# Mutating a minibinder against a bacterial peptidase domain

A tryptophan on a β-strand is the landmark of this site on a bacterial Peptidase S24/S26A/S26B/S26C domain-containing protein. Nearby, a helix presents two phenylalanines flanked by charged residues.

Target sequence: MSSAKAEASVDFVLVFLAREGGAWVHAASSSMAPLIQPGDQLRLGALDPASARPGMIVAFRRDGTLIVHRVLGATPAGLVTKGDALVDADAPVSAREIVARVVAIRSPGGRLMDLERRPWPQIGRVLAGVARMRRSNPTAWKALRIPFYLAAVLGR

Starting minibinder, 92 residues: MSDIPEEELRVMAENLVEVLKKARKYYGEDSKFVLERDPYFPDSFALRDENGEFLISIEADATDEEFEEIQEYFKRRFEKRGLNVVAINPRR

The two are predicted to dock like this:
Amino acid sequence: MSSAKAEASVDFVLVFLAREGGAWVHAASSSMAPLIQPGDQLRLGALDPASARPGMIVAFRRDGTLIVHRVLGATPAGLVTKGDALVDADAPVSAREIVARVVAIRSPGGRLMDLERRPWPQIGRVLAGVARMRRSNPTAWKALRIPFYLAAVLGR
Amino acid sequence: MSDIPEEELRVMAENLVEVLKKARKYYGEDSKFVLERDPYFPDSFALRDENGEFLISIEADATDEEFEEIQEYFKRRFEKRGLNVVAINPRR
């Protein structure tokens, strides 16, 4: 997809966030698998960057692309984010790059997953807490995620 | 036959008009867009570019019968603004 289409998608989201409180966009990649799969739609909602917390899933713009990844924490350089299925964290995300928070996921033929309803906030915090273990202790990382992986699959 | 309040439809149409105006900024003033019922999420309208690329999806709290009426309402408002949108009722 060209840089122009990615910038257009951000502008479309911003229109609805300013006036309606949210919009649905496509998930194009598997970086947040298994929770978010290609072909899912993501409900984007408003986010004050200062209110971002570990476990939230945020949409941010970078290099002409809209990226959807999980917040692991914050540093003075910005938010630390990572795709659930990826090994490495992203370069720090500045407040200017942040577009939205993902509040719900819907899959073709599947159910709506309301990420603001229990147990999803708690699952998100746990996933954020163990996310950095993938490189240093992959066995523990995998084992700690199994219950939440099953919840994501069954909730779809 | 729509049970959706006229004010709610007007707000939805205004938001779509604003999106389409911004899309012309990126795609060119002669660009065509497609408004259709989302084939995977039947409670929503999908907006696509003329190549079929998905842009955004918007929920409508509407019955099957109401979707066609709402599409026609949006089409009239787009035409009044000179916006180039084709309304399609997809089959699959």

In the starting model, the binder's first helix lay along target Phe12, Val15 and Phe16, while its third strand made a backbone hydrogen bond with target Trp24. All structures and binding effects here were computed, not measured. Each mutant was compared with the reference, the best design up to that point, and mutations always refer to the binder.

## 1. N15M

N15M left predicted affinity about the same, so the reference stayed. Asn15, in the first helix, had touched target Phe16, Arg19 and Glu20 and hydrogen-bonded to Glu20. Methionine kept those neighbours without the bond, and its greater nonpolar surface may have made up the difference.

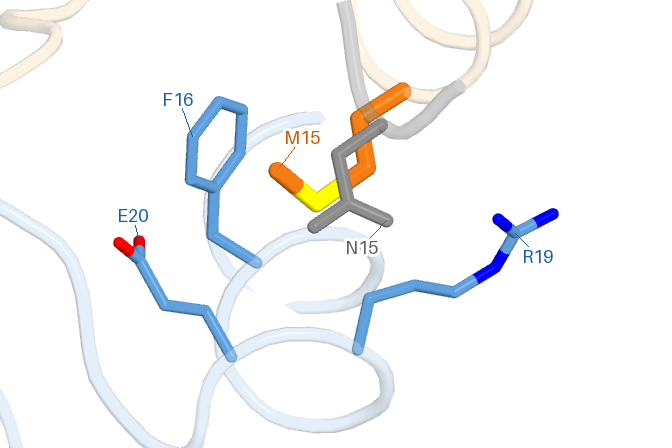
N15M beside target Phe16, Arg19 and Glu20, with the old side chain gray, the new one orange and target residues blue. In every panel, a dashed line is a polar contact in that particular model; the description keeps to bonds found in a majority of the models.

## 2. E59M

E59M brought a large predicted gain and became the reference. Glu59, on the third strand, had rested against target Trp24 and formed salt bridges with target Arg43 and Arg106. Methionine gave up both bridges and stayed on the tryptophan. A flexible nonpolar chain probably suited the indole ring better, and exposed salt bridges often contribute little because water competes for the charges.

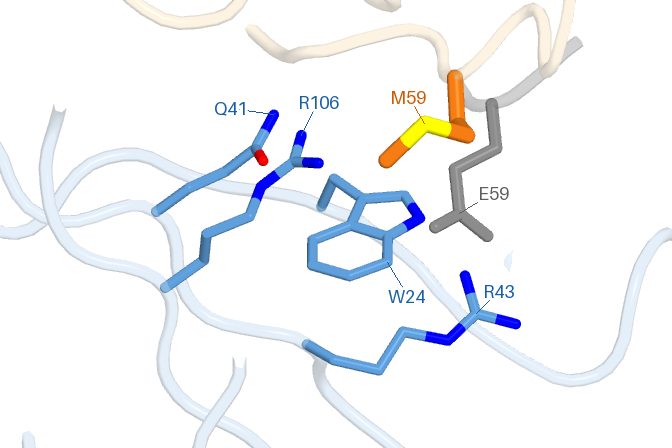
E59M with target Trp24, Gln41, Arg43 and Arg106.

## 3. V19M/I56M

V19M/I56M was strongly disfavored by the calculation and was dropped. Both positions still met target Phe12 and Phe16, but helix residue 19 lost target Val15, and strand residue 56 traded target Val13 for Ala23. The compact, branched originals may have fitted this patch more closely, though neither mutation was tested alone.

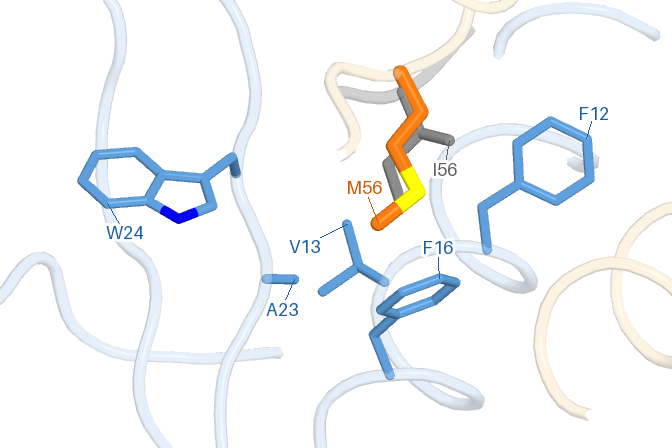
I56M with target Phe12, Val13, Phe16 and Ala23.

## 4. V11R/K22I/R91Y

Predicted affinity was higher for V11R/K22I/R91Y, and all three mutations were carried forward. In the first helix, Val11 had made no lasting contact, whereas arginine formed a salt bridge with target Glu20. Lys22 had touched target Val15, and isoleucine instead met target Asp11 and Phe12. Binder loop position 91 had no stable contact before or after. Either the new charge pair or the added cover on the phenylalanine could explain the gain.

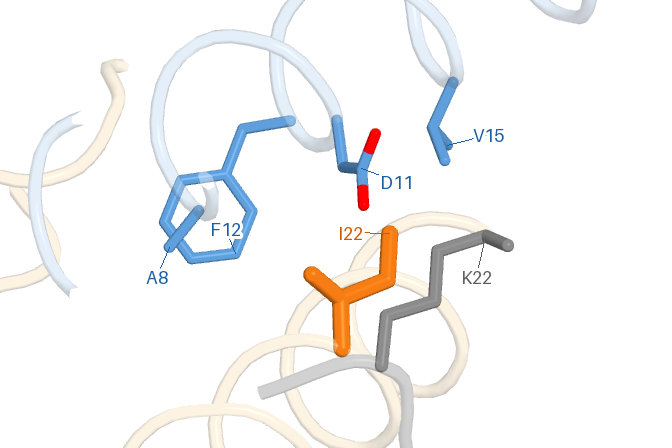
K22I with target Ala8, Asp11, Phe12 and Val15.

## 5. N15R/F41W/L55E

N15R/F41W/L55E gave a large predicted loss and was discarded. The mutant could not be placed reliably on the target, so its contacts were unknown. In the reference, binder Asn15 hydrogen-bonded to target Arg19 and Glu20, and binder Leu55 touched target Phe12. The binder's loop residue Phe41 nestled among target Asp40, Gln41, Arg106, Ser107 and Pro108. Disrupted hydrogen bonds, a charge beside an aromatic patch or an oversized ring could each have contributed.

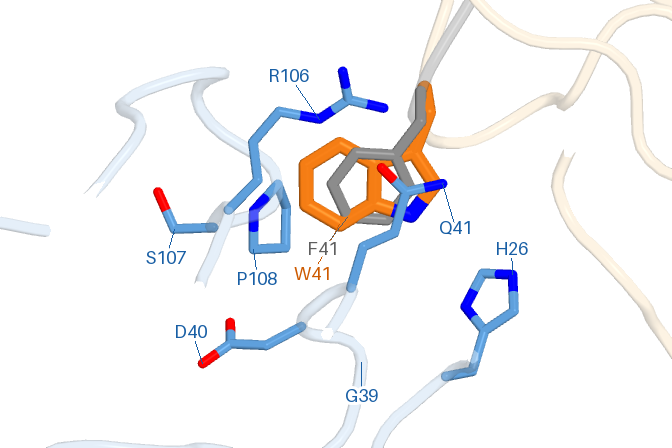
F41W with target Asp40, Gln41, Arg106, Ser107 and Pro108.

## 6. V19I/Y26T

V19I/Y26T was predicted to impair binding and was not kept. In the first helix, Ile19 retained both target phenylalanines and added target Val15. Binder Tyr26 had lain along target Glu7, Ala8 and Asp11, hydrogen-bonding to the last. Threonine touched target Ala4, Lys5 and Ala8 but lacked that bond, a plausible cost that could not be separated from the effect of V19I.

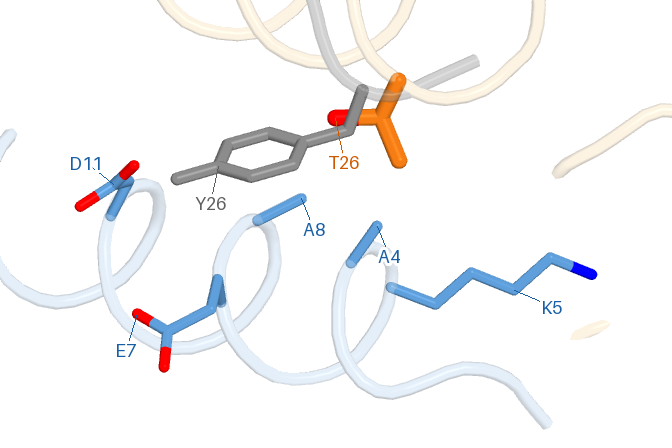
Y26T with target Ala4, Lys5, Glu7, Ala8 and Asp11.

## 7. N15E/I22L/F54W

N15E/I22L/F54W was expected to be a much weaker binder, and the reference stood. Binder Glu15 lost the asparagine's hydrogen bonds and put a negative charge near target Glu20. Binder Leu22 left target Phe12 and only grazed Asp11 and Val15. In a binder loop, Trp54 kept the phenylalanine's contact with target His26 but lost Val25. Repulsion and looser packing may have acted together.

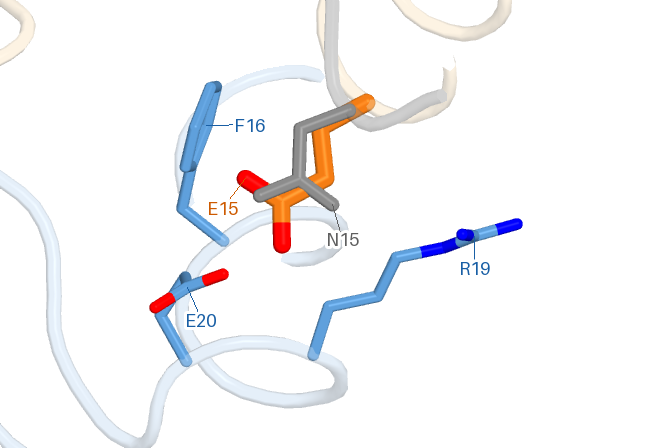
N15E with target Phe16, Arg19 and Glu20.

## 8. N15D/F41I/F54N

Predicted affinity was far lower for N15D/F41I/F54N, which was set aside. No trustworthy model of the complex emerged, leaving only the old contacts as a guide. The mutant removed the aromatic rings that had met target Pro108 and His26, and introduced an acid where the binder had faced target Glu20. Any of these might have mattered.

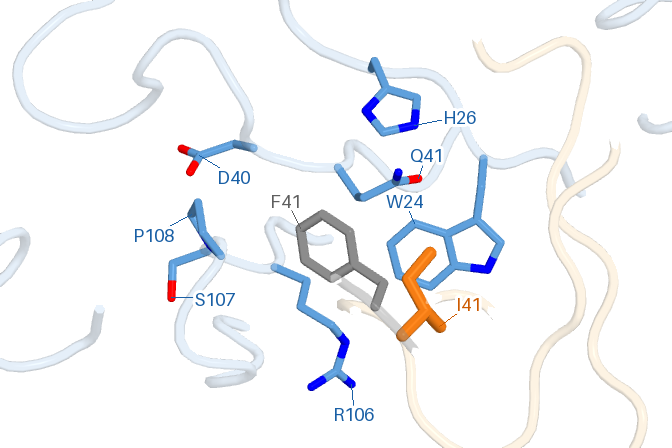
F41I with target Asp40, Gln41, Arg106, Ser107 and Pro108.

## 9. F54E

F54E produced a predicted loss and was not adopted. Binder Phe54 had covered target Val25 and His26. Glutamate stayed against the histidine and hydrogen-bonded to it, but lost the valine. The polar bond apparently did not repay the loss of a broad nonpolar surface on this target strand.

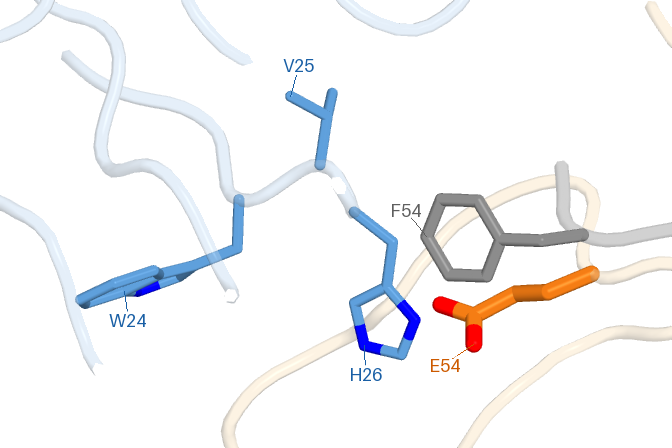
F54E with target Trp24, Val25 and His26.

## 10. I56L

The calculation disfavored I56L, so isoleucine stayed. From the third strand, Ile56 had spanned target Phe12 and Phe16, whereas leucine reached only Phe16. The two side chains are isomers that branch at different carbons, which suggests that shape mattered here. The earlier mutant containing I56M was consistent with that reading.

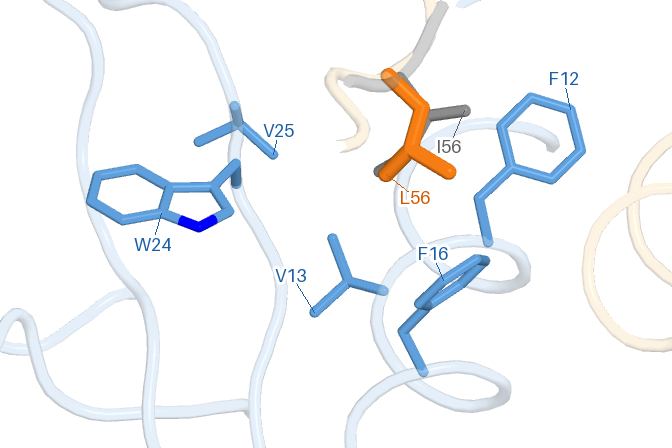
I56L with target Phe12, Val13 and Phe16.

## 11. I22V/L55N

I22V/L55N was predicted to impair binding severely and was rejected. Binder Val22 kept the isoleucine's contacts with target Asp11 and Phe12. On the third strand, Asn55 lost the leucine's contact with target Phe12 and merely brushed His26. Binder Phe54 shifted onto target Phe12, and the backbone bond between binder Ser57 and target Trp24 disappeared. This disturbance hinted at L55N as the cause, although no mutant isolated it.

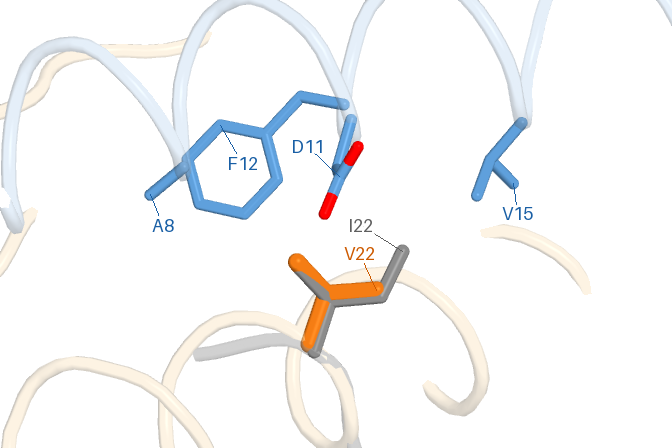
I22V with target Ala8, Asp11, Phe12 and Val15.

## 12. Y27R

Y27R caused a large predicted loss, leaving the reference unchanged. Tyr27, in the first helix, had rested against target Lys5. The mutant's position on the target was too uncertain to assign contacts, but replacing a ring with a positive charge beside a lysine could have both removed packing and introduced repulsion.

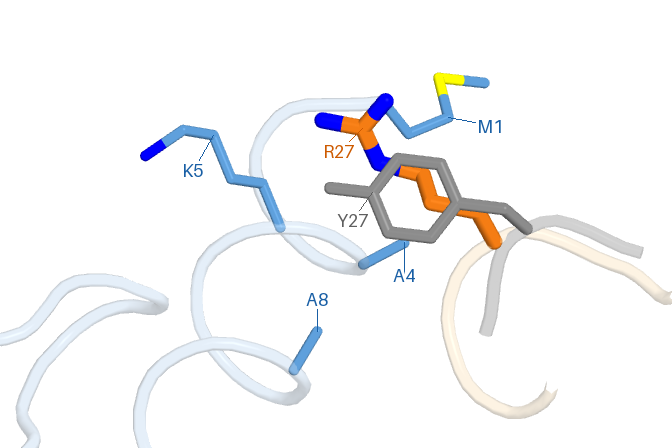
Y27R, laid onto the reference's pose, with target Met1, Ala4, Lys5 and Ala8.

## 13. S44M/E53D

S44M/E53D was favored by the calculation and became the reference. Ser44, on the second strand, had hydrogen-bonded to target Gln41, while methionine lay against both Gln41 and Trp24. The binder's loop residue Glu53 had simply touched target Lys5, and the shorter aspartate formed a salt bridge with it. Binder Glu18 also gained a bridge to target Arg19. More cover on the tryptophan and better charge pairing were both plausible contributors.

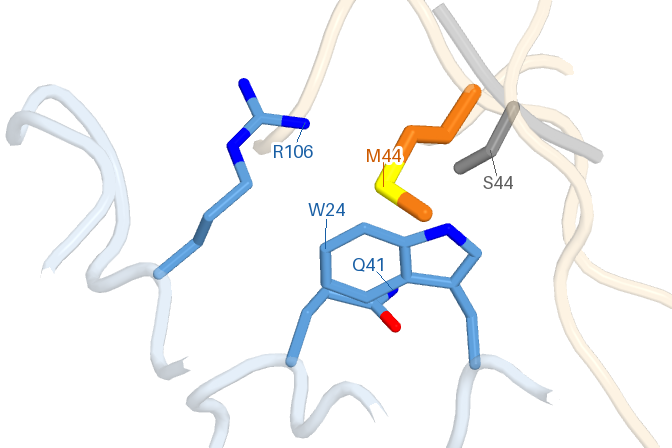
S44M with target Trp24, Gln41 and Arg106.

## 14. I58K

I58K sharply lowered predicted affinity and was dropped. Ile58, on the third strand, had sat against target Phe16. Lysine left that ring for a salt bridge with target Glu20, while binder Arg11 lost its packing against the same glutamate. The new charge pair was probably a poor exchange for hydrophobic contact.

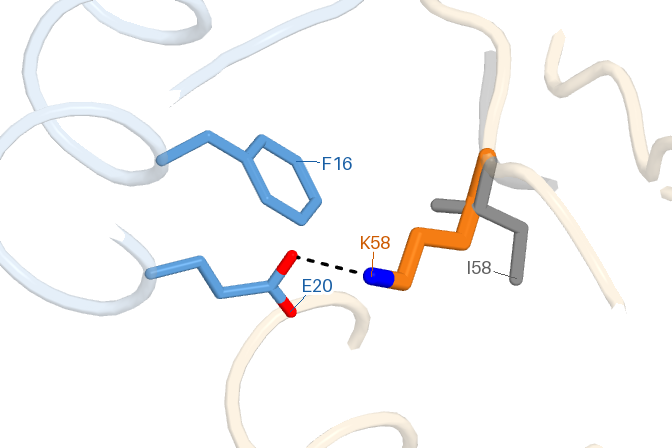
I58K with target Phe16 and Glu20.

## 15. Y26R/V34I

Y26R/V34I was expected to be a weaker binder and was not retained. Binder Arg26 still touched target Glu7 and Ala8 and replaced the tyrosine's hydrogen bond to Asp11 with a salt bridge, but lost target Ala4. Position 34, on the first strand, had no persistent target contact in either form. The ring may have fitted better, though an effect of V34I within the binder could not be excluded.

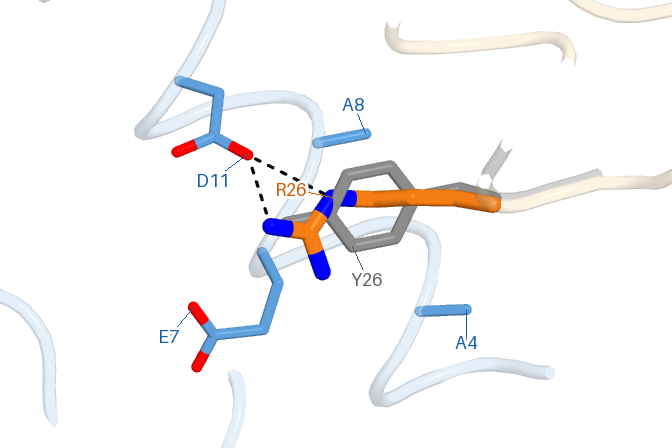
Y26R with target Ala4, Glu7, Ala8 and Asp11.

## The final design and what the predictions favor

The best design was mutant 13, carrying V11R/K22I/S44M/E53D/E59M/R91Y. Its predicted affinity was far higher than that of the start, and its interface was modelled with confidence.

Final sequence: MSDIPEEELRRMAENLVEVLKIARKYYGEDSKFVLERDPYFPDMFALRDENGDFLISIMADATDEEFEEIQEYFKRRFEKRGLNVVAINPYR

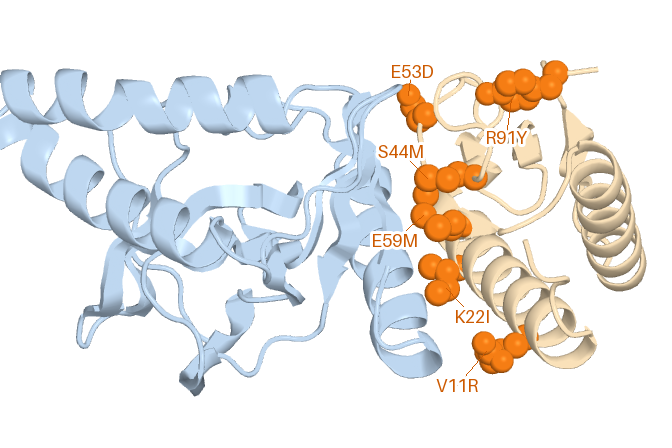
The final complex, with the target pale blue, the binder pale orange and side chains that differ from the start as orange spheres.

The predictions favor a closely fitted nonpolar centre. Binder Val19, Ile22, Leu55, Ile56 and Ile58 cover the patch formed by target Phe12 and Phe16, with isoleucine preferred over leucine at 56. Target Trp24 is best served by methionine at binder position 59, and possibly 44, alongside the backbone bond from Ser57.

Around this centre, they favor the binder's aromatic Tyr27 and Phe54 and, on the weaker evidence of combined mutations, Tyr26 and Phe41. Binder position 15 accepts neutral asparagine or methionine. Binder Arg11 and Asp53 complement target Glu20 and Lys5, though neither was tested alone. The predictions argue against placing like charges together, disturbing the strand pairing, or trading nonpolar packing for a charged side chain, even one that gains a hydrogen bond or salt bridge.